# Mutating a nanobody against the acetolactate synthase small subunit

Target, the acetolactate synthase small subunit from Agathobaculum: MVLEQIMKQLAKLEEVMHVVHLEEDSSCCSELVFVKLHTPDGGVRSDIRQLCDLYGARVVDTQESEIIIELSEVPSRIDAFLDVISNFKILEMSRSGVTAIEK

Starting nanobody, numbered sequentially along its chain: EVQLVESGGGLVQPGGSLRLSCTASGMIGKILDMGWYRQAPGNQRELAATITNGGYTFYADSVKGRFTISRDKNTVYLQMNSLKPEDTAVYYCHLSLLIGRPNISDYWGQGTQVTVSS

In silico complex, binder last:
Amino acid sequence: MVLEQIMKQLAKLEEVMHVVHLEEDSSCCSELVFVKLHTPDGGVRSDIRQLCDLYGARVVDTQESEIIIELSEVPSRIDAFLDVISNFKILEMSRSGVTAIEK
Amino acid sequence: EVQLVESGGGLVQPGGSLRLSCTASGMIGKILDMGWYRQAPGNQRELAATITNGGYTFYADSVKGRFTISRDKNTVYLQMNSLKPEDTAVYYCHLSLLIGRPNISDYWGQGTQVTVSS
């Protein structure tokens, strides 16, 4: 049920991301984010891993009830990812800020 | 200014029920989750129940099956059934808010007393 809702949200977010990507074409830019999430059971952990696969995020640490993930992407894709991942319990987040260079 | 307005606490007998509510206002940013923590005398504040923006719910083991959390927009409800004396505590509404990058801020209500006693 929750994964099905997340997949529907992903479909909507991909449409928005396409429009935002066009607006960023004048620069090459990147941003790094780490997110620590609460994983009370294997179902939640599995859902998070599937989202990581969809966005190209990677799992950088796992504990009994926590997972830390990393995503390096353009700011608009970071924002879309955070919007989706916020459906889970975020414990901590660290975001580098944008690094950019003109095309 | 973020404000959390709590209601629904009180005195009940063992086996009784209470429903807490908490309404958040004044937010600038995105609500990440809302819920309740509780603190009994001499103990640390602990999570009782929380619900995320995506509808994931998390409960302390001690309240599973007896407490139900739900949310309607900026208002969160905790239905507490089959109350036990060990549920006696001050219950604090909690709000986690994403204000900026990377700021996650926690906000707390003033607390409402729940007392389960004969």

Every structure here was predicted, and each mutation's effect was inferred from how a model rated the interface, with nothing measured.

## T52K + N53E

The modelled interface deteriorated with T52K + N53E, which put opposite charges side by side in CDR2. Neither this mutant nor the starting nanobody was placed reliably on the target, so no contacts could explain the result.

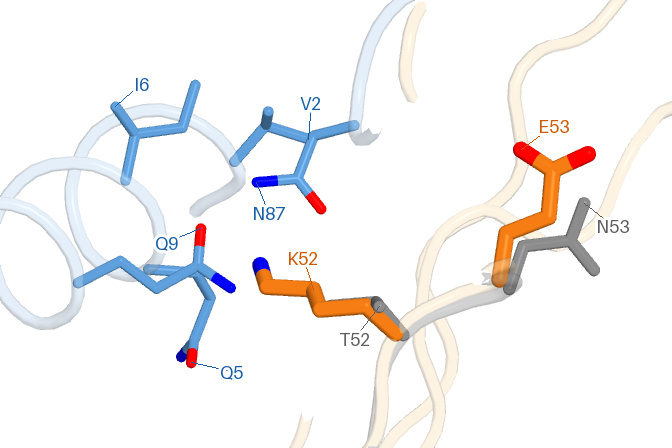
T52K + N53E near target Val2, Gln5 and Asn87, with the old binder laid onto the new pose; old side chains are gray, new ones orange and target residues blue. Each close-up shows one of several predicted models, with close polar atoms joined by dashes; the description keeps to bonds found in a majority of the models.

## T50K

T50K, a long cationic side chain in place of a small polar one in CDR2, also made the modelled interface deteriorate. The pose remained uncertain, and the starting nanobody stayed the parent sequence.

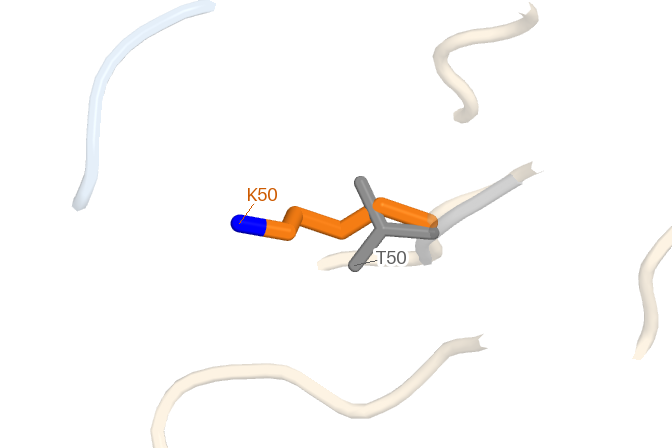
T50K, with the old binder laid onto the new pose and no target residue near enough to draw.

## K30S

K30S left the modelled interface about the same. Removing this CDR1 charge did not settle the pose, and Lys30 was retained.

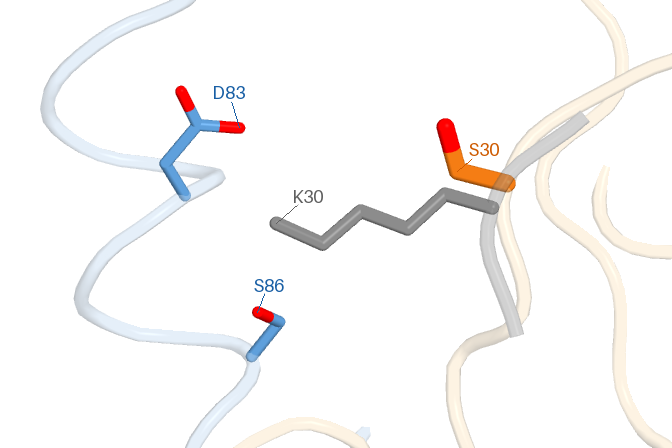
K30S beside target Asp83 and Ser86.

## F58Y + D106H

With F58Y + D106H the modelled interface improved, and a credible pose emerged. In CDR2, Tyr58 packed against target His38 and Pro40, both rings that suit an aromatic partner. In CDR3, His106 hydrogen-bonded to the backbone of target Leu91, in a strand. Either mutation could have been responsible, and both entered the parent sequence.

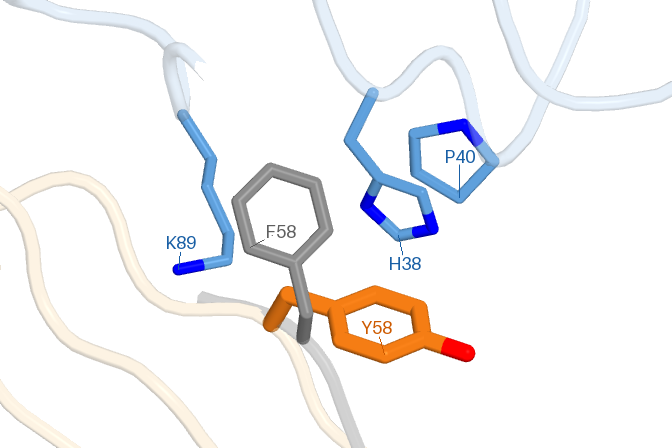
F58Y with target His38, Pro40 and Lys89.

## G54Y + Y58Q

The modelled interface deteriorated sharply in the CDR2 mutant G54Y + Y58Q, which no longer docked convincingly. Gly54 had just grazed target Asn87, while Tyr58 had rested on His38 and Pro40. Crowding at 54, loss of the ring at 58, or both may have been to blame.

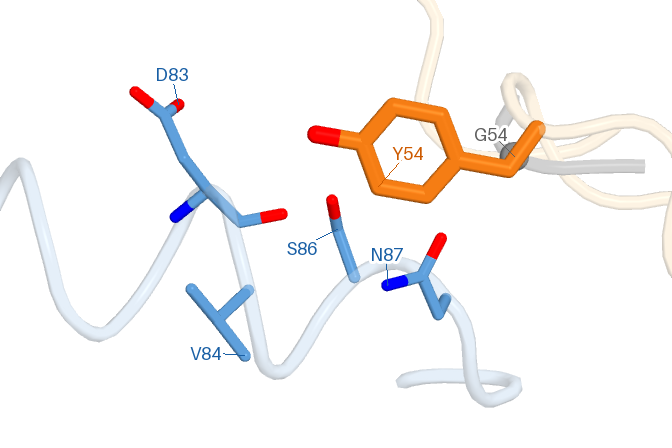
G54Y near target Asp83, Ser86 and Asn87, with the mutant laid onto the earlier pose.

## N103V

N103V caused a large deterioration in the modelled interface, leaving no dependable pose. Asn103 in CDR3 had only brushed target Met93 and Ser94, too little to account for this. Perhaps the loop needed a backbone shape that asparagine allows and β-branched valine resists.

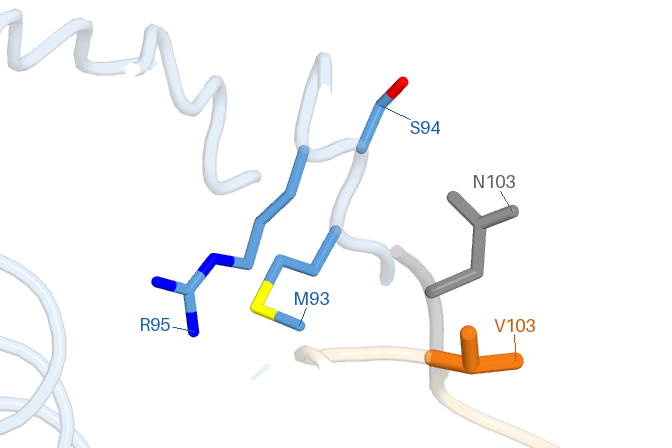
N103V near target Met93, Ser94 and Arg95, with the mutant laid onto the earlier pose.

## L32Y + R101T

Under L32Y + R101T the modelled interface deteriorated. In CDR1, Tyr32 packed on target Ser86 and Ile90, where leucine had hardly reached Ser86. In CDR3, however, Arg101 had formed salt bridges with target Glu31 and Asp79 and lain against Arg95, whereas threonine merely skimmed Met93. The lost ion pairs plausibly outweighed the new packing, though the mutations were not separated.

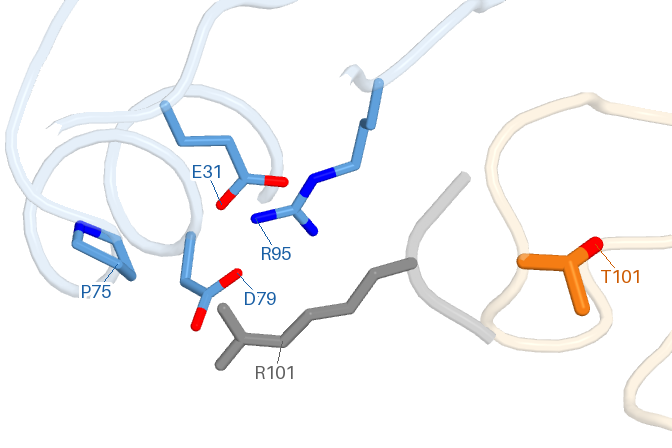
R101T among target Glu31, Asp79 and Arg95.

## N103H

The modelled interface deteriorated with N103H as well. The pose shifted, leaving His103 in faint contact with target Asp47 instead of Met93 and Ser94, and the nanobody's Arg101 lost its salt bridge to Glu31.

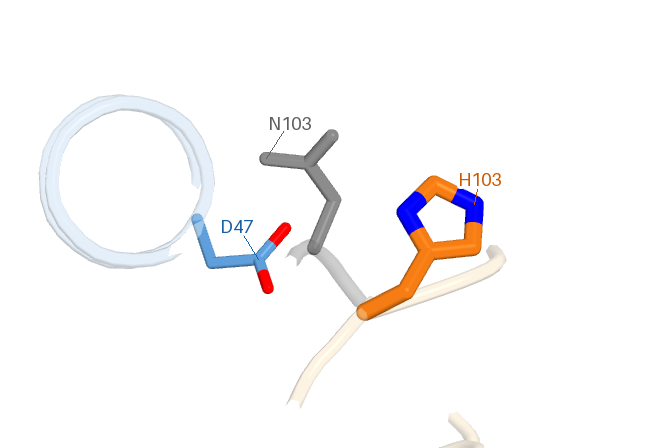
N103H near target Asp47, with the old binder laid onto the new pose.

## N103R

N103R likewise made the modelled interface deteriorate. The nanobody adopted a different pose, with the backbone of Arg103 hydrogen-bonded to target Asp47. Valine, histidine and arginine had each upset the docking, suggesting that Asn103 helped shape CDR3, and it stayed in the parent sequence.

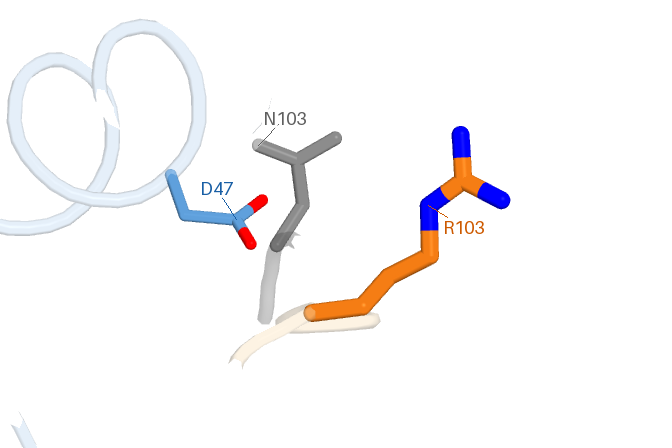
N103R near target Asp47, with the old binder laid onto the new pose.

## G54S

With G54S the modelled interface deteriorated. Serine made a hydrogen bond to target Asn87, which glycine had scarcely met, but the nanobody's Thr52 lost both its packing on Asn87 and its hydrogen bond to that residue's backbone. Lys30 also let go of target Asp83. Even a small side chain seemed to disturb how CDR2 sat against this helix.

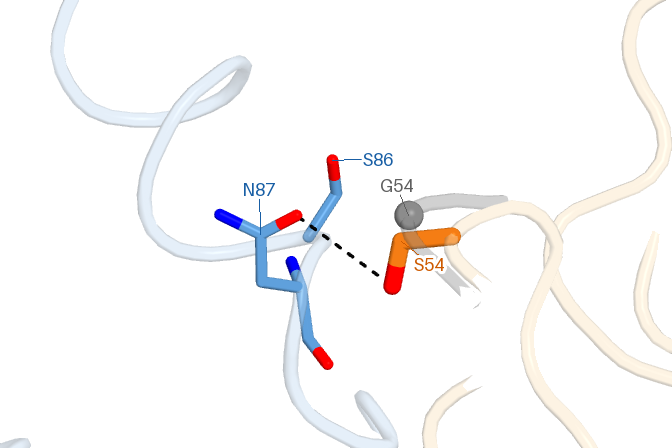
G54S beside target Ser86 and Asn87.

## P102R

P102R improved the modelled interface and was carried forward. Proline had made only glancing contact with target Met93, Ser94 and Arg95. Arginine took over the Glu31 salt bridge from its CDR3 neighbour Arg101 and packed on target Arg95. That brought like charges together, but arginines can stack, and the nearby glutamate probably eased the repulsion.

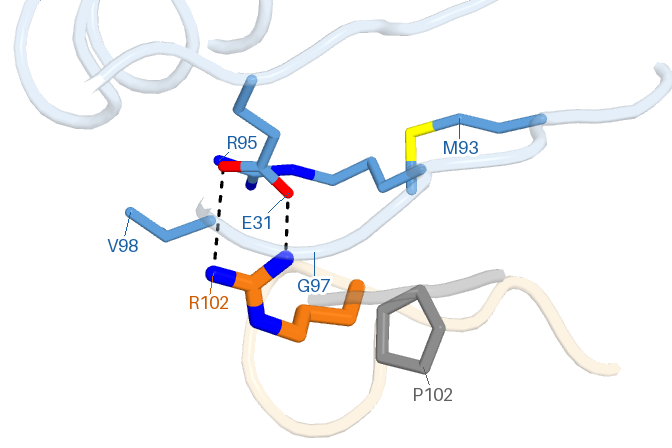
P102R with target Glu31, Met93 and Arg95.

## Y56G

Removing a CDR2 ring with Y56G made the modelled interface deteriorate. Tyr56 had packed on target Val44, while glycine only came near Asn87. CDR2 gained hydrogen bonds to the backbone of target Ser86 and Asn87, but framework Leu47 came off Lys89, Ile104 off Ile90, and His106 off Leu91. The ring apparently helped seat the whole nanobody.

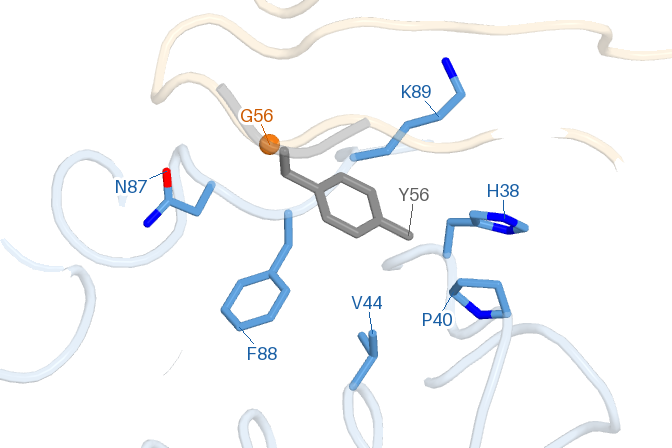
Y56G near target Val44, Asn87 and Phe88.

## Y56L

The modelled interface deteriorated severely with Y56L. Leucine packed on target Val2 and Phe88 instead of Val44. Tyr58 gained contacts with target Lys89 and Arg101 regained Glu31, while Leu47 again lost Lys89. These exchanges did not explain why the drop was so large, but hydrophobicity alone seemed insufficient, and Tyr56 was kept.

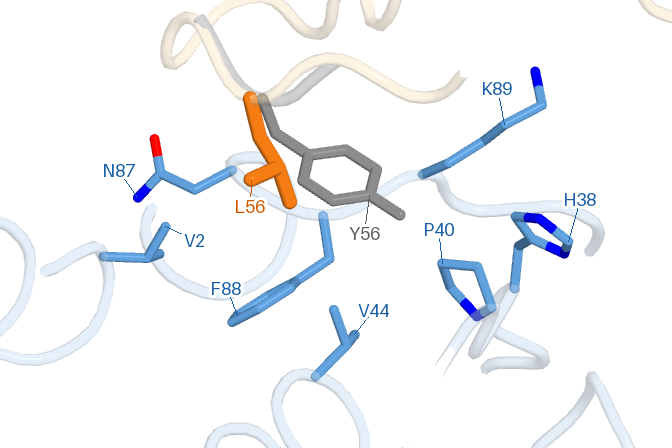
Y56L among target Val2, Val44 and Phe88.

## I104L

The CDR3 mutation I104L improved the modelled interface and joined the parent sequence. Isoleucine had packed on target Ile90 and Met93; leucine kept Ile90 and leaned on Glu92. The nanobody's Leu98 now covered Met93 and its Leu32 settled on Ser86, although the salt bridge from Lys30 to target Asp83 was lost. Moving the branch point probably let these nonpolar side chains fit together better.

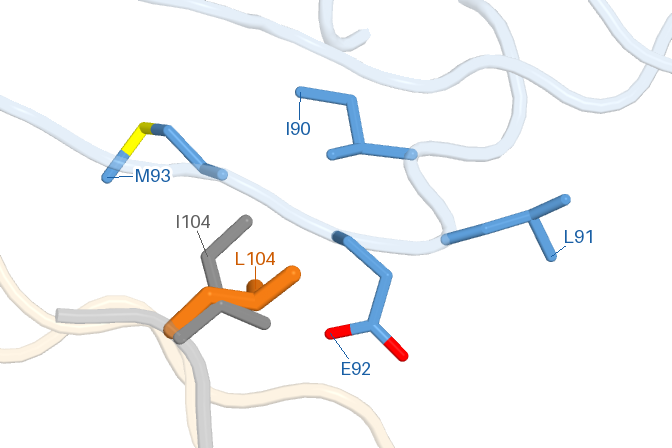
I104L along target Ile90, Leu91, Glu92 and Met93.

## Y58F + L97E

Y58F + L97E left the modelled interface essentially unchanged and was not adopted. Phe58 packed on target His38 and Pro40 as tyrosine had, suggesting that the hydroxyl was dispensable here. Neither leucine nor glutamate at CDR3 position 97 held a steady contact. Elsewhere, Leu32 moved from target Ser86 to Ile90, which Leu104 released.

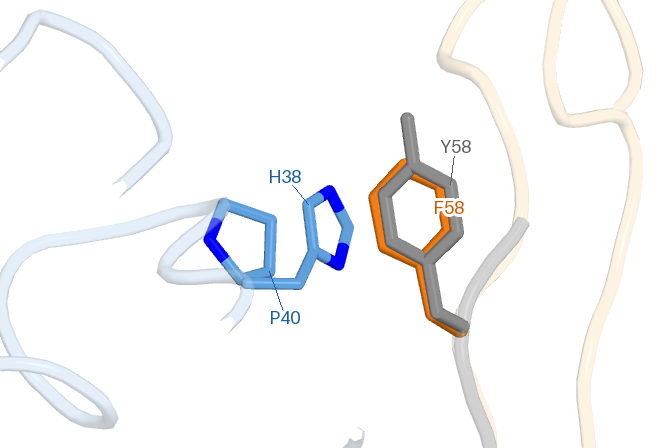
Y58F against target His38 and Pro40.

## L104Y

A steep deterioration of the modelled interface followed L104Y. Tyrosine reached further than leucine, packing along target Ile90 through Met93 and hydrogen-bonding to the Ile90 backbone, and Arg101 returned to Glu31 and Arg95. Yet Leu32 lost target Ser86 and Leu98 lost Met93, the very contacts gained with I104L. The bulky ring likely made its contacts at its neighbours' expense.

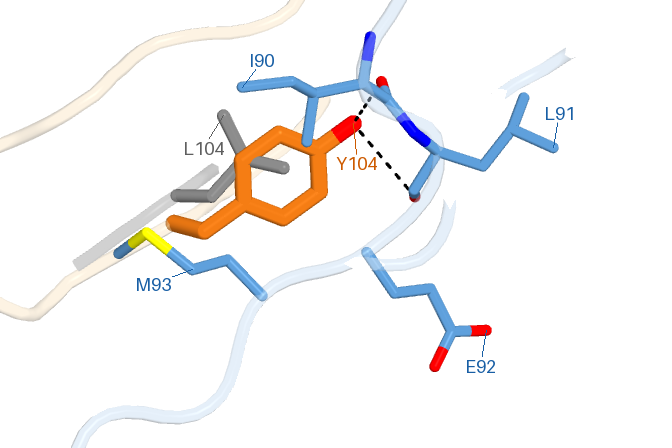
L104Y along target Ile90, Leu91, Glu92 and Met93.

## D33N + L104I

The modelled interface deteriorated greatly with D33N + L104I, and the pose became unreliable. Asp33 in CDR1 had formed a salt bridge with target Lys89, and Leu104 had packed on Ile90 and Glu92. Since L104I simply restored the previous parent sequence, which had docked, the lost pose pointed to D33N. Asparagine has nearly the shape of aspartate, so the charge was probably what counted.

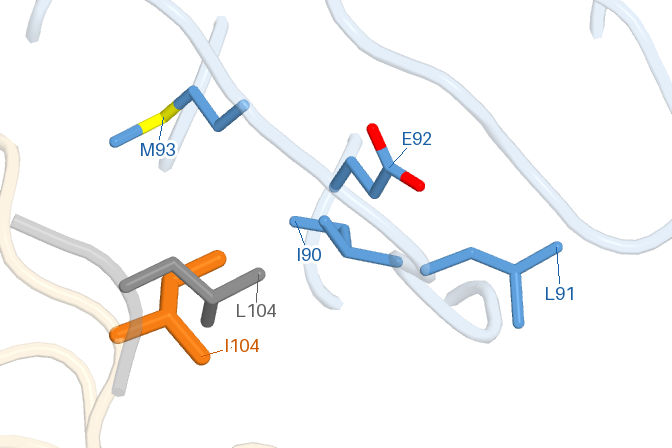
L104I beside target Ile90, Leu91, Glu92 and Met93.

## H106R

With H106R the modelled interface deteriorated. Histidine's hydrogen bond to the target Leu91 backbone gave way to a fleeting contact. Leu32 and Leu98 lost their packing, Glu31 passed from Arg102 back to Arg101, and Lys30 recovered target Asp83. The compact imidazole appeared better suited than a long, flexible side chain to holding CDR3 against the strand.

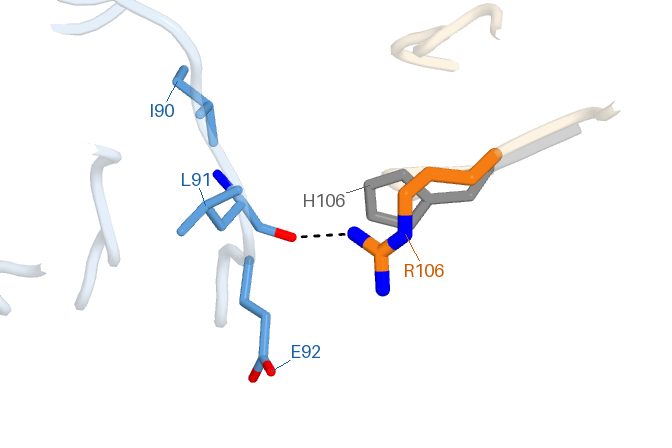
H106R near target Ile90, Leu91 and Glu92.

## The resulting nanobody

The best design carried F58Y + P102R + I104L + D106H. Its modelled interface was much improved over the start, although predicted with only moderate confidence.

Final sequence: EVQLVESGGGLVQPGGSLRLSCTASGMIGKILDMGWYRQAPGNQRELAATITNGGYTYYADSVKGRFTISRDKNTVYLQMNSLKPEDTAVYYCHLSLLIGRRNLSHYWGQGTQVTVSS

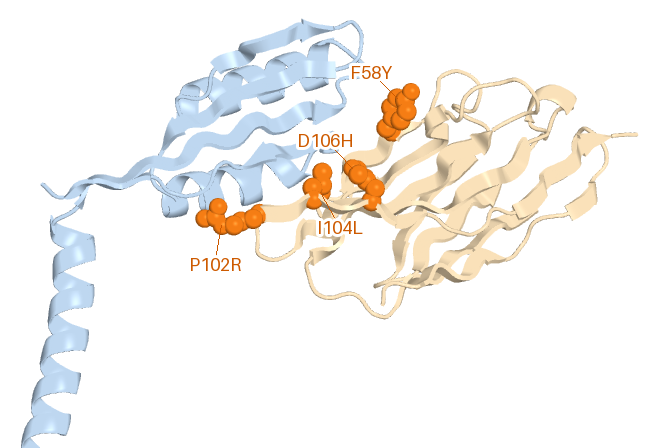
The whole final complex, with the target pale blue, the binder pale orange and side chains that differ from the start as orange spheres.

## What the predictions favor

The predictions favored a binder that surrounded the target's Lys89, with an aspartate at 33 to pair with its charge and Leu47, Thr50 and Thr52 packed around it. In CDR2 they favored aromatic rings, tyrosine at 56 on target Val44 and tyrosine or probably phenylalanine at 58 on His38 and Pro40, along with glycine at 54, where Thr52 could keep hold of Asn87.

In CDR3 they favored arginines at 101 and 102 for target Asp79 and Glu31, asparagine at 103, and histidine at 106 for the Leu91 backbone. Leucine did best at 104, against target Ile90 and Glu92, with Leu98 on Met93 and Leu32 of CDR1 on Ser86.

The changes to avoid were neutralising Asp33, adding a side chain at 54, removing the ring at 56, replacing Asn103, and enlarging 104 or 106. An extra hydrogen bond or salt bridge did not help the modelled interface when it came at the cost of the surrounding packing.